User: Here is the target, a Mut/nudix family protein: METTRHFVATVYVVSDGSVALHEHSKLDMWLPAGGHIDRDELPHEAALRETREELGLDVDLIAPQQDIESETVQSMPQPQHFLLEDINVNAEGDVGHQHIDFIFYGRTDSRDITPGPGEQPADDWEWFSADELQARSEELPADVVEVGQRAIESVREA
And the starting minibinder: SETKERLIKFIYMESRGDEISEEAEEKAVKALENDDYEEALRILKENYPDQAEFMEIMIKEAQ

Computed backbone of the complex, before any changes:
């Protein structure tokens, strides 16, 4: 039996030393902004689109300098993390579906979350400082705490 | 069952990325909560055709 996979883009959006996470009431877990990469869309384009849709924010992605270019080749913003996530698993531990996750850090000057139509409401979002990520780590996914702290650090140093 | 709960969580996880409409999500979850496995399977296969075989396994386990 085949394991299916989709590409997703995730953005840890940082403003003034805090990262934006939302509590998905039906999943009972905190998640960053993100979603599916469309068929003709690039990973960083999906990251920016999801940020505009879910947060209503314009974000600058923090990307390493890229310098591979030729007449037919362009460098793209590089994700900070490239993860494989188990999404659908049966009782015997067989994995039916996975996400291939391009994870970006983003910077913005505003914390004014204004979700688009059909998105999770603004009240589901909170801004977590590095200290709050640590203090509330038992209610957060371990990878979200780790990456969120790295995102805050990276934006502060940029 | 545990498998039913896992399947409901899968549906919610996939819908955050717009891979299934909010209406289809609601109908699939409601069918599962009402033990309407024939309807749940129909909706799941329609919306996740590349996972159809795994959806049949999950639905069989949930019963």
């Amino acid at each position: 039996m085949e394991t299916t996979r989709h590409f997703v883009a995730t953005v840890y959006v940082v403003s003034d030393g805090s990262v934006a996470l939302h509590e998905h009431s039906k999943l009972d877990m905190w998640l960053p902004a993100g979603g599916h990469i469309d068929r003709d869309e690039l990973p960083h384009e999906a990251a920016l689109r999801e940020t505009r849709e879910e947060l209503g924010l314009d974000v600058d992605l923090i990307a390493p300098q890229q310098d591979i270019e030729s007449e037919t080749v362009q460098s793209m913003p590089q994700p900070q993390h490239f993860l494989l996530e188990d999404i659908n698993v049966n009782a015997e531990g067989d994995v039916g579906h996975q996400h291939i996750d391009f994870i970006f850090y983003g910077r913005t000057d505003s914390r004014d979350i204004t979700p688009g139509p059909g998105e999770q409401p603004a009240d589901d979002w909170e801004w977590f400082s590095a200290d709050e990520l640590q203090a509330r780590s038992e209610e957060l996914p371990a990878d979200v705490v780790e990456v969120g702290q790295r995102a805050i650090e990276s934006v502060r140093e940029a | 069952s545990e498998t039913k709960e896992r399947l409901i969580k899968f549906i919610y996880m996939e819908s955050r990325g717009d891979e299934i409409s909010e209406e289809a999500e609601e109908k699939a979850v409601k069918a599962l909560e009402n033990d309407d496995y024939e309807e749940a399977l129909r909706i799941l296969k329609e919306n996740y055709p590349d996972q159809a075989e795994f959806m049949e396994i999950m639905i069989k386990e949930a019963q």
Where do they meet?

Model: The binder's first helix lies against target Lys26, Leu27, Ile87, Asn88, His97 and His99, while its fourth covers target Met1 and the loop around Asn90. All structures and binding outcomes here are computed predictions, not measurements. This design is our initial baseline.

User: Does Glu14Met/Phe54Tyr tend to improve or spoil binding?

Model: It spoils predicted binding badly. Methionine cannot replace Glu14's hydrogen bond to target His99, and tyrosine adds a hydroxyl where Phe54 nestles between target Met1 and the Asn90 loop. No reliable pose emerges, so either could be responsible.

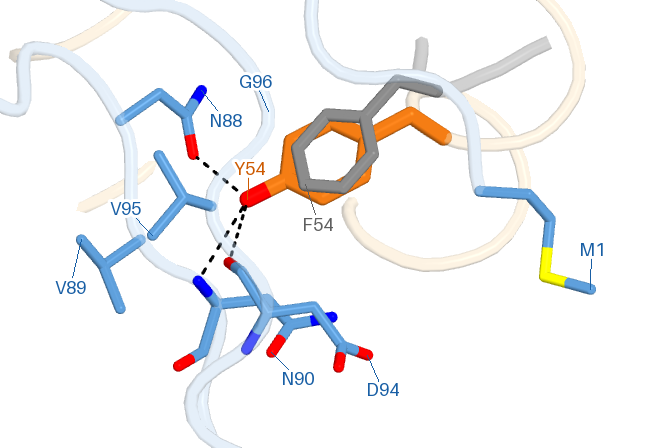
Phe54Tyr near target Met1, Asn90 and Val95, with the old side chain gray, the new orange and target residues blue. Here and below, any dashes link polar atoms that lie close in one sampled model; the description keeps to bonds found in a majority of the models.

User: Is Met13Leu/Gln51His predicted to strengthen or weaken binding?

Model: To weaken it greatly. In the baseline, Met13 rests against target Leu27 and Ile87, and the binder's loop residue Gln51 hydrogen-bonds to target His97. Differently shaped replacements may fit poorly, but their placement is uncertain.

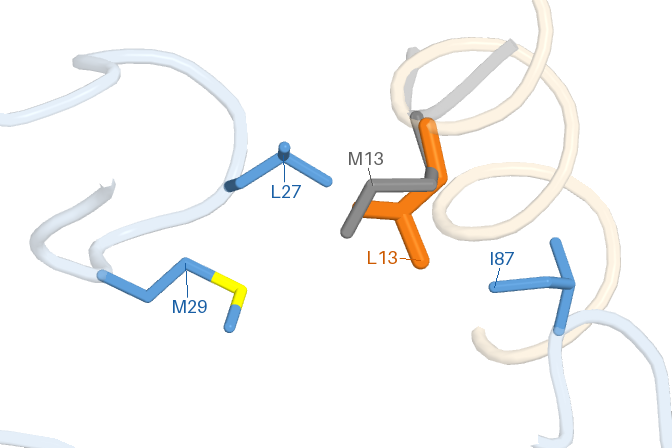
Met13Leu beside target Leu27, Met29 and Ile87.

User: Would Met13Val/Met58Asn make binding worse or better?

Model: Much worse, as modelled, with no dependable pose. Valine may be too short for target Leu27 and Ile87, while asparagine shortens the fourth-helix side chain touching target Asn90.

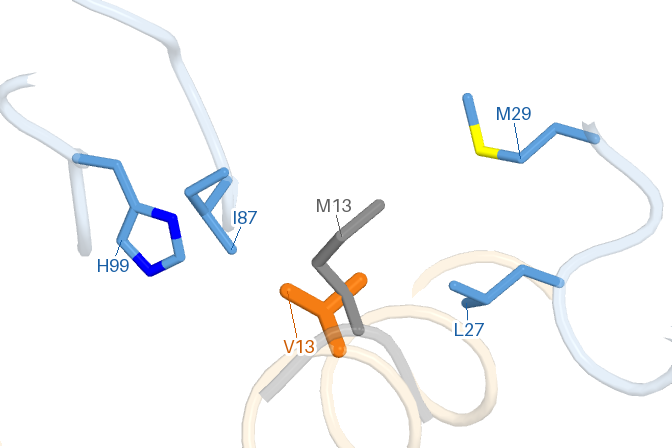
Met13Val with target Leu27, Met29, Ile87 and His99.

User: How does Phe10Met/Arg16His change affinity?

Model: It lowers predicted affinity. Phe10 touches target Ile87, Asn88 and His97, whereas methionine reaches only Asn88. Binder His16 gains a hydrogen bond to the target's Gly34 backbone, but binder Glu61 loses target Asn90. The losses apparently outweigh the gain.

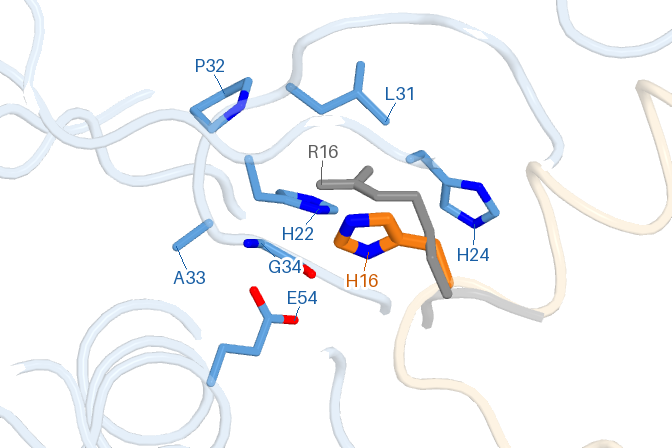
Arg16His near target Leu31, Gly34 and Glu54.

User: Compared with the baseline, does Tyr12Thr/Ile57Thr improve binding?

Model: No, predicted binding declines sharply. Thr12 keeps target Lys26 and Leu27 and adds His24, while Thr57 still meets target Met1. Binder Glu61 loses target Asn90, but the contacts hardly explain so large a drop.

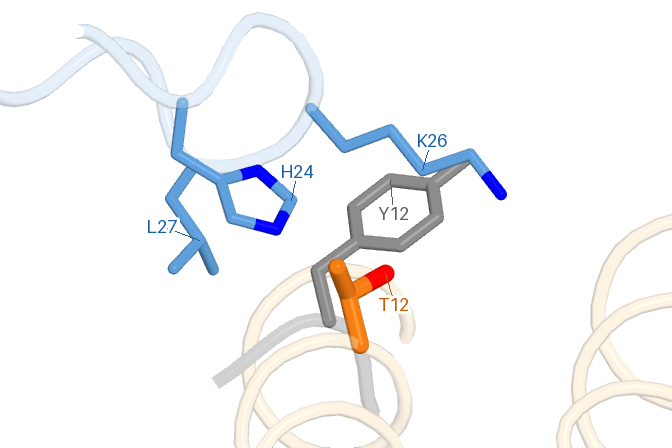
Tyr12Thr beside target His24, Lys26 and Leu27.

User: Does Glu14Tyr/Arg16Ala improve or spoil binding?

Model: It is predicted to spoil it severely. A bulky ring replaces the glutamate bonded to target His99, and alanine removes an arginine that grazes the target near Gly34. The pose is too uncertain to separate their effects.

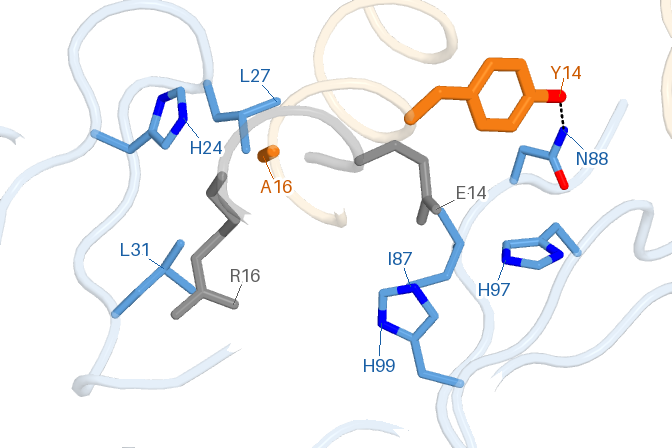
Glu14Tyr/Arg16Ala near target Leu31, His97 and His99.

User: Should Arg16Tyr/Phe54Thr strengthen or weaken binding?

Model: It is expected to weaken it greatly, and no convincing complex forms. Threonine probably cannot fill Phe54's space between target Met1 and the Asn90 loop, though binder Tyr16 may also hurt.

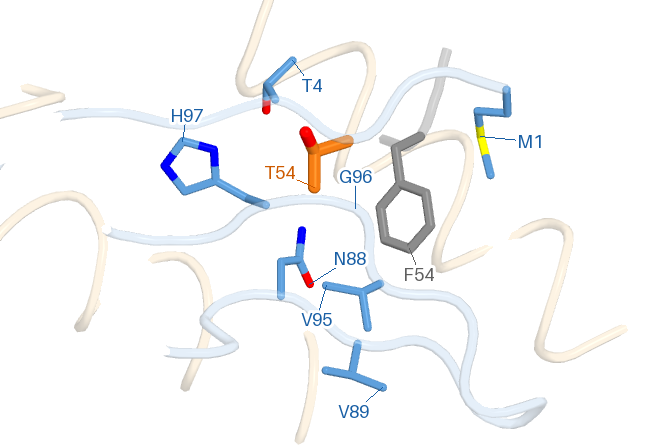
Phe54Thr, overlaid on the baseline's pose, near target Met1, Val89 and Val95.

User: Would Gln51Met/Phe54Asn bind worse or better?

Model: Far worse, in the prediction. Methionine lacks the amide that bonds to target His97, and small, polar asparagine replaces a broadly packed ring. Both are plausible costs, but the new contacts are unresolved.

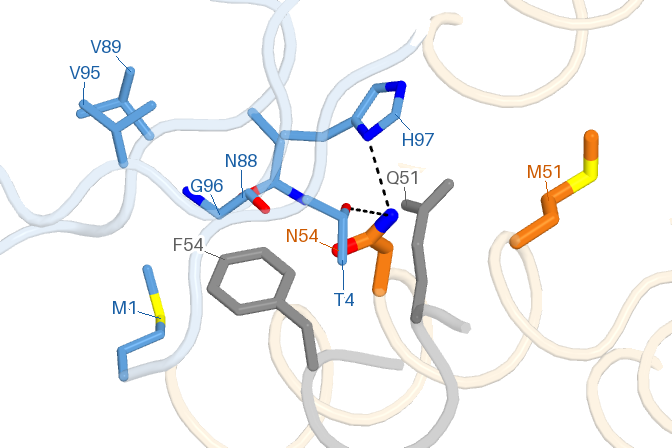
Gln51Met/Phe54Asn near target Met1, Thr4 and His97.

User: What does Lys9Met/Asp18Phe do to affinity?

Model: Computed affinity falls. Met9 preserves the contact with target Leu27. Phe18, in the loop after the first helix, gains target His36 while binder Glu19 loses it. That exchange does not clearly explain the decline.

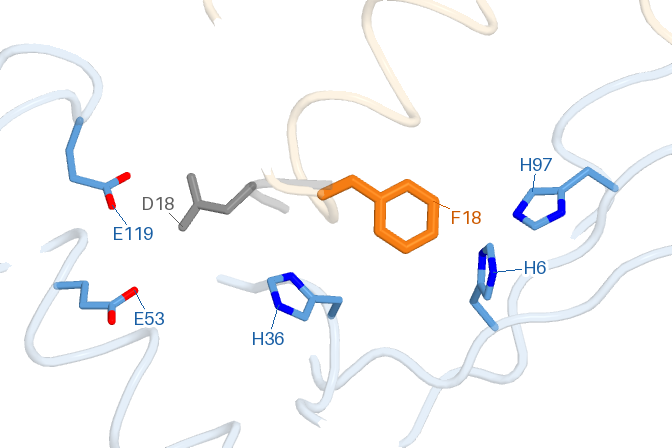
Asp18Phe near target His6, His36 and His97.

User: Does Lys9Leu/Gln51His improve on the baseline?

Model: No, modelled binding drops steeply. Leu9 still meets target Leu27. His51 touches target His97 but loses glutamine's hydrogen bond there and its contact with target Thr4, suggesting that glutamine's reach and amide matter.

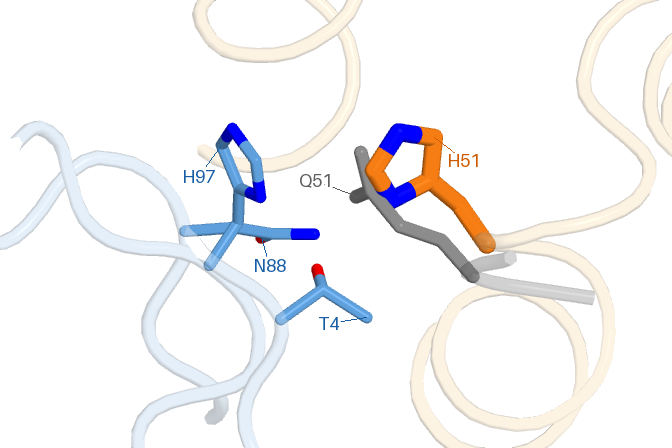
Gln51His with target Thr4, Asn88 and His97.

User: Does Gln51Ser/Phe54Tyr help or spoil binding?

Model: It spoils predicted binding badly, leaving no trustworthy pose. Serine may fall short of target His97, and tyrosine's hydroxyl may crowd the target's Asn90 loop.

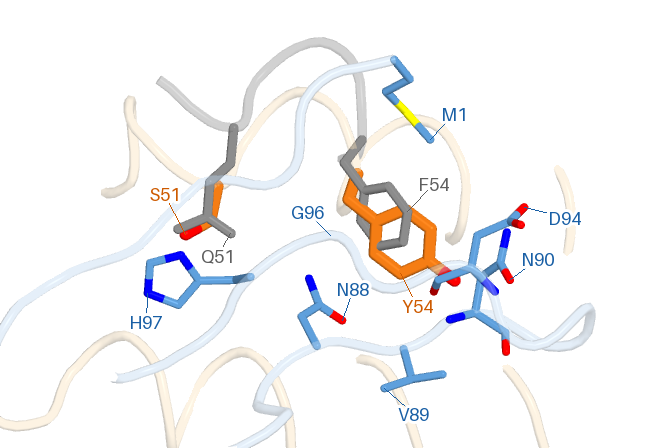
Gln51Ser/Phe54Tyr, overlaid on the baseline's pose, near target Met1, Asn90 and His97.

User: Is Gly17Tyr/Glu53Asp predicted to strengthen or weaken binding?

Model: To strengthen it greatly, so both mutations enter the baseline. At the first helix's end, Gly17 only brushes target His36, whereas tyrosine lies against target Val8, Gly35 and His99, probably filling vacant space. Asp53 loses steady contact with target Met1, making the ring the likelier contributor, although neither mutation appears alone.

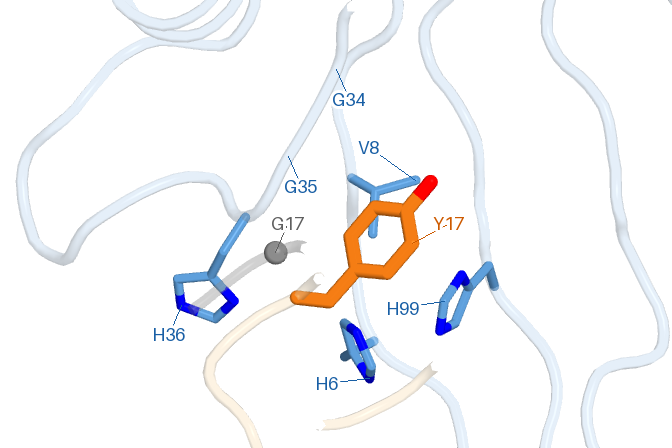
Gly17Tyr with target Val8, Gly35, His36 and His99.

User: Would Phe10Gln/Arg16Leu make this baseline worse or better?

Model: Much worse, by prediction. Gln10 trades packing against target Ile87 and His97 for a hydrogen bond to the Val89 backbone. Leu16 touches target His24 but cannot keep arginine's bond to the target's Pro32 backbone. Binder Glu14 also loses its bonds to target His97 and His99.

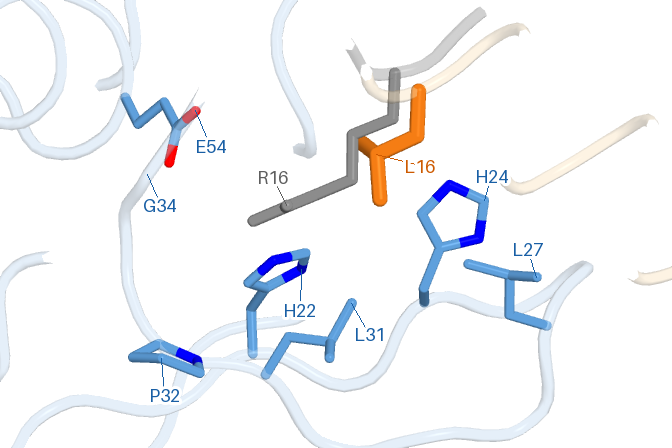
Arg16Leu near target His24, Leu31 and Pro32.

User: How does Tyr48His/Ile57Met change affinity?

Model: It lowers expected affinity. Binder loop position 48 stays at the interface's fringe, and Met57 retains target Met1. Elsewhere, binder Phe54 loses target Val89 and binder Glu61 loses target Asn90, perhaps outweighing a new salt bridge from binder Arg16 to target Glu54.

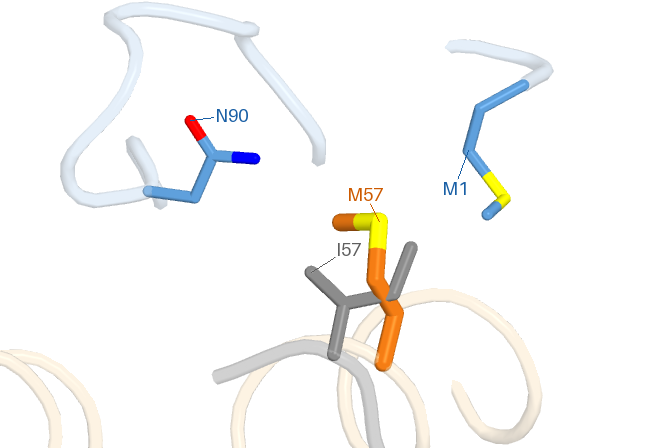
Ile57Met beside target Met1 and Asn90.

User: Against the baseline, does Phe10Gln/Glu14Asn improve binding?

Model: Yes, predicted binding improves, and both mutations are kept. Gln10 again bonds to the target's Val89 backbone. Asn14 bonds to target Asn88, while binder Glu19 takes over target His97 and His99 from Glu14. Since Phe10Gln fares badly alongside Arg16Leu, the accompanying mutation appears decisive.

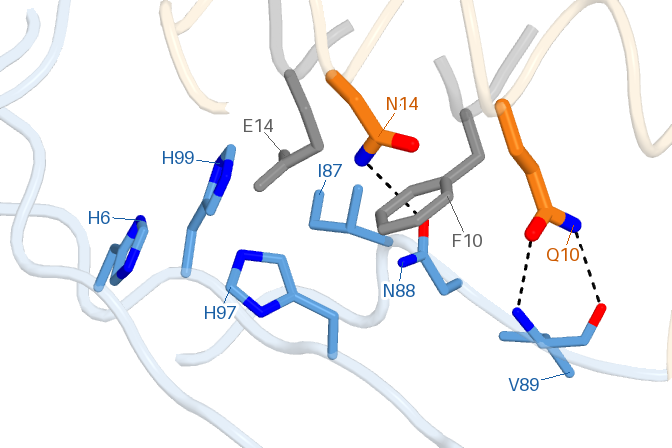
Phe10Gln/Glu14Asn with target Asn88, Val89, His97 and His99.

User: Does Glu19Asp/Asp50Glu tend to improve or spoil binding?

Model: It improves modelled binding and becomes the baseline. Asp19 keeps the hydrogen bonds to target His97 and His99 and adds His6, so the shorter carboxylate seems to suit this histidine cluster. The longer Glu50 settles against target Thr4, which Asp50 only skims. Binder Arg16 also gains bonds to target Gly34 and Glu54.

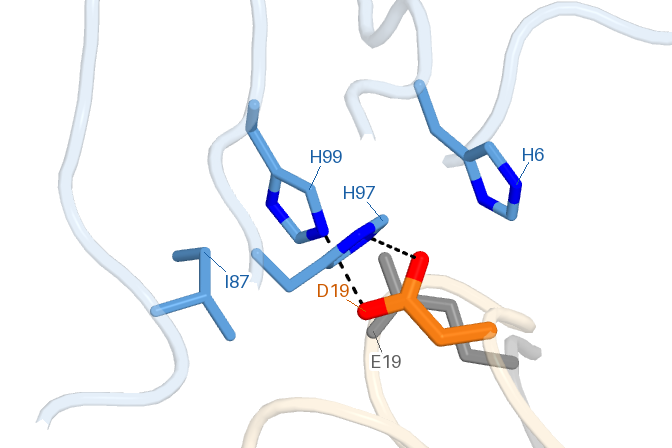
Glu19Asp with target His6, His97 and His99.

User: Is Tyr12Gln/Asp19Gln predicted to strengthen or weaken binding?

Model: To weaken it. Gln12 keeps target Lys26 but loses Leu27. Neutral Gln19 merely touches target His6, giving up the histidine hydrogen bonds. New salt bridges from binder Glu22 and Glu26 to target Lys26 apparently do not compensate.

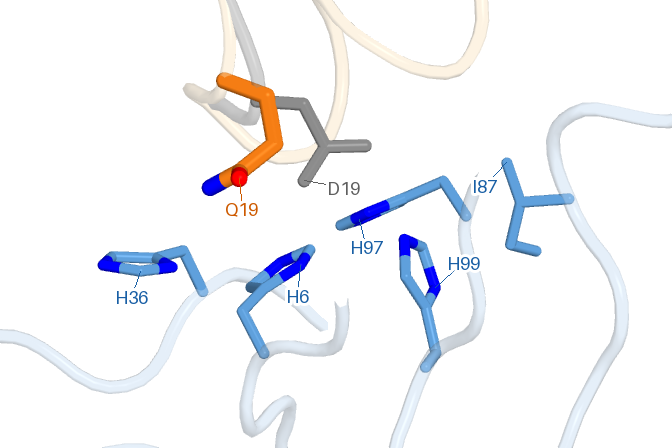
Asp19Gln near target His6, His97 and His99.

User: Which design is best overall?

Model: The one carrying Phe10Gln/Glu14Asn/Gly17Tyr/Glu19Asp/Asp50Glu/Glu53Asp, which has a confidently modelled interface and far better predicted binding than the start.
Its sequence is: SETKERLIKQIYMNSRYDDISEEAEEKAVKALENDDYEEALRILKENYPEQADFMEIMIKEAQ

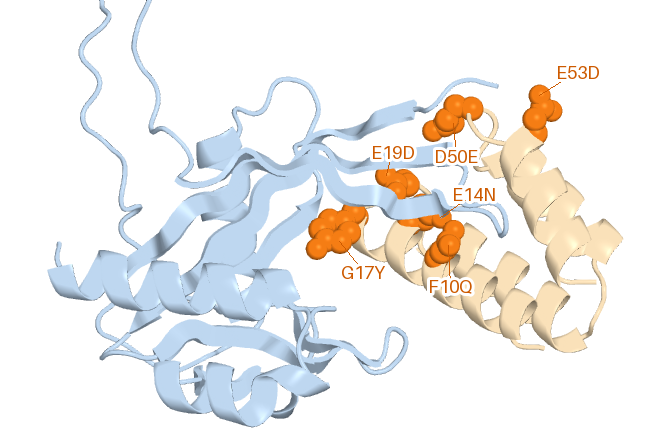
The final complex, with the target pale blue, the binder pale orange and side chains differing from the start as orange spheres.

User: What does this target want from a binder?

Model: The predictions favor aromatic packing supported by well-placed polar groups, though paired mutations leave individual contributions uncertain. Binder Tyr17 covers target Val8, Gly35 and His99, and binder Phe54 sits between target Met1 and the Asn90 loop. Binder Tyr12 and Met13 supply hydrophobic surface around target Leu27.

For polar contacts, they favor amides at binder positions 10 and 14 facing target Asn88, a short acid at 19 among the target's histidines, arginine at 16 reaching target Glu54, and glutamine at 51 beside target Thr4 and His97.

They argue against branched replacements for binder Met13, a neutral side chain at 19, and replacing binder Tyr12, Arg16, Gln51 or Phe54, even when the change is as modest as Phe54Tyr.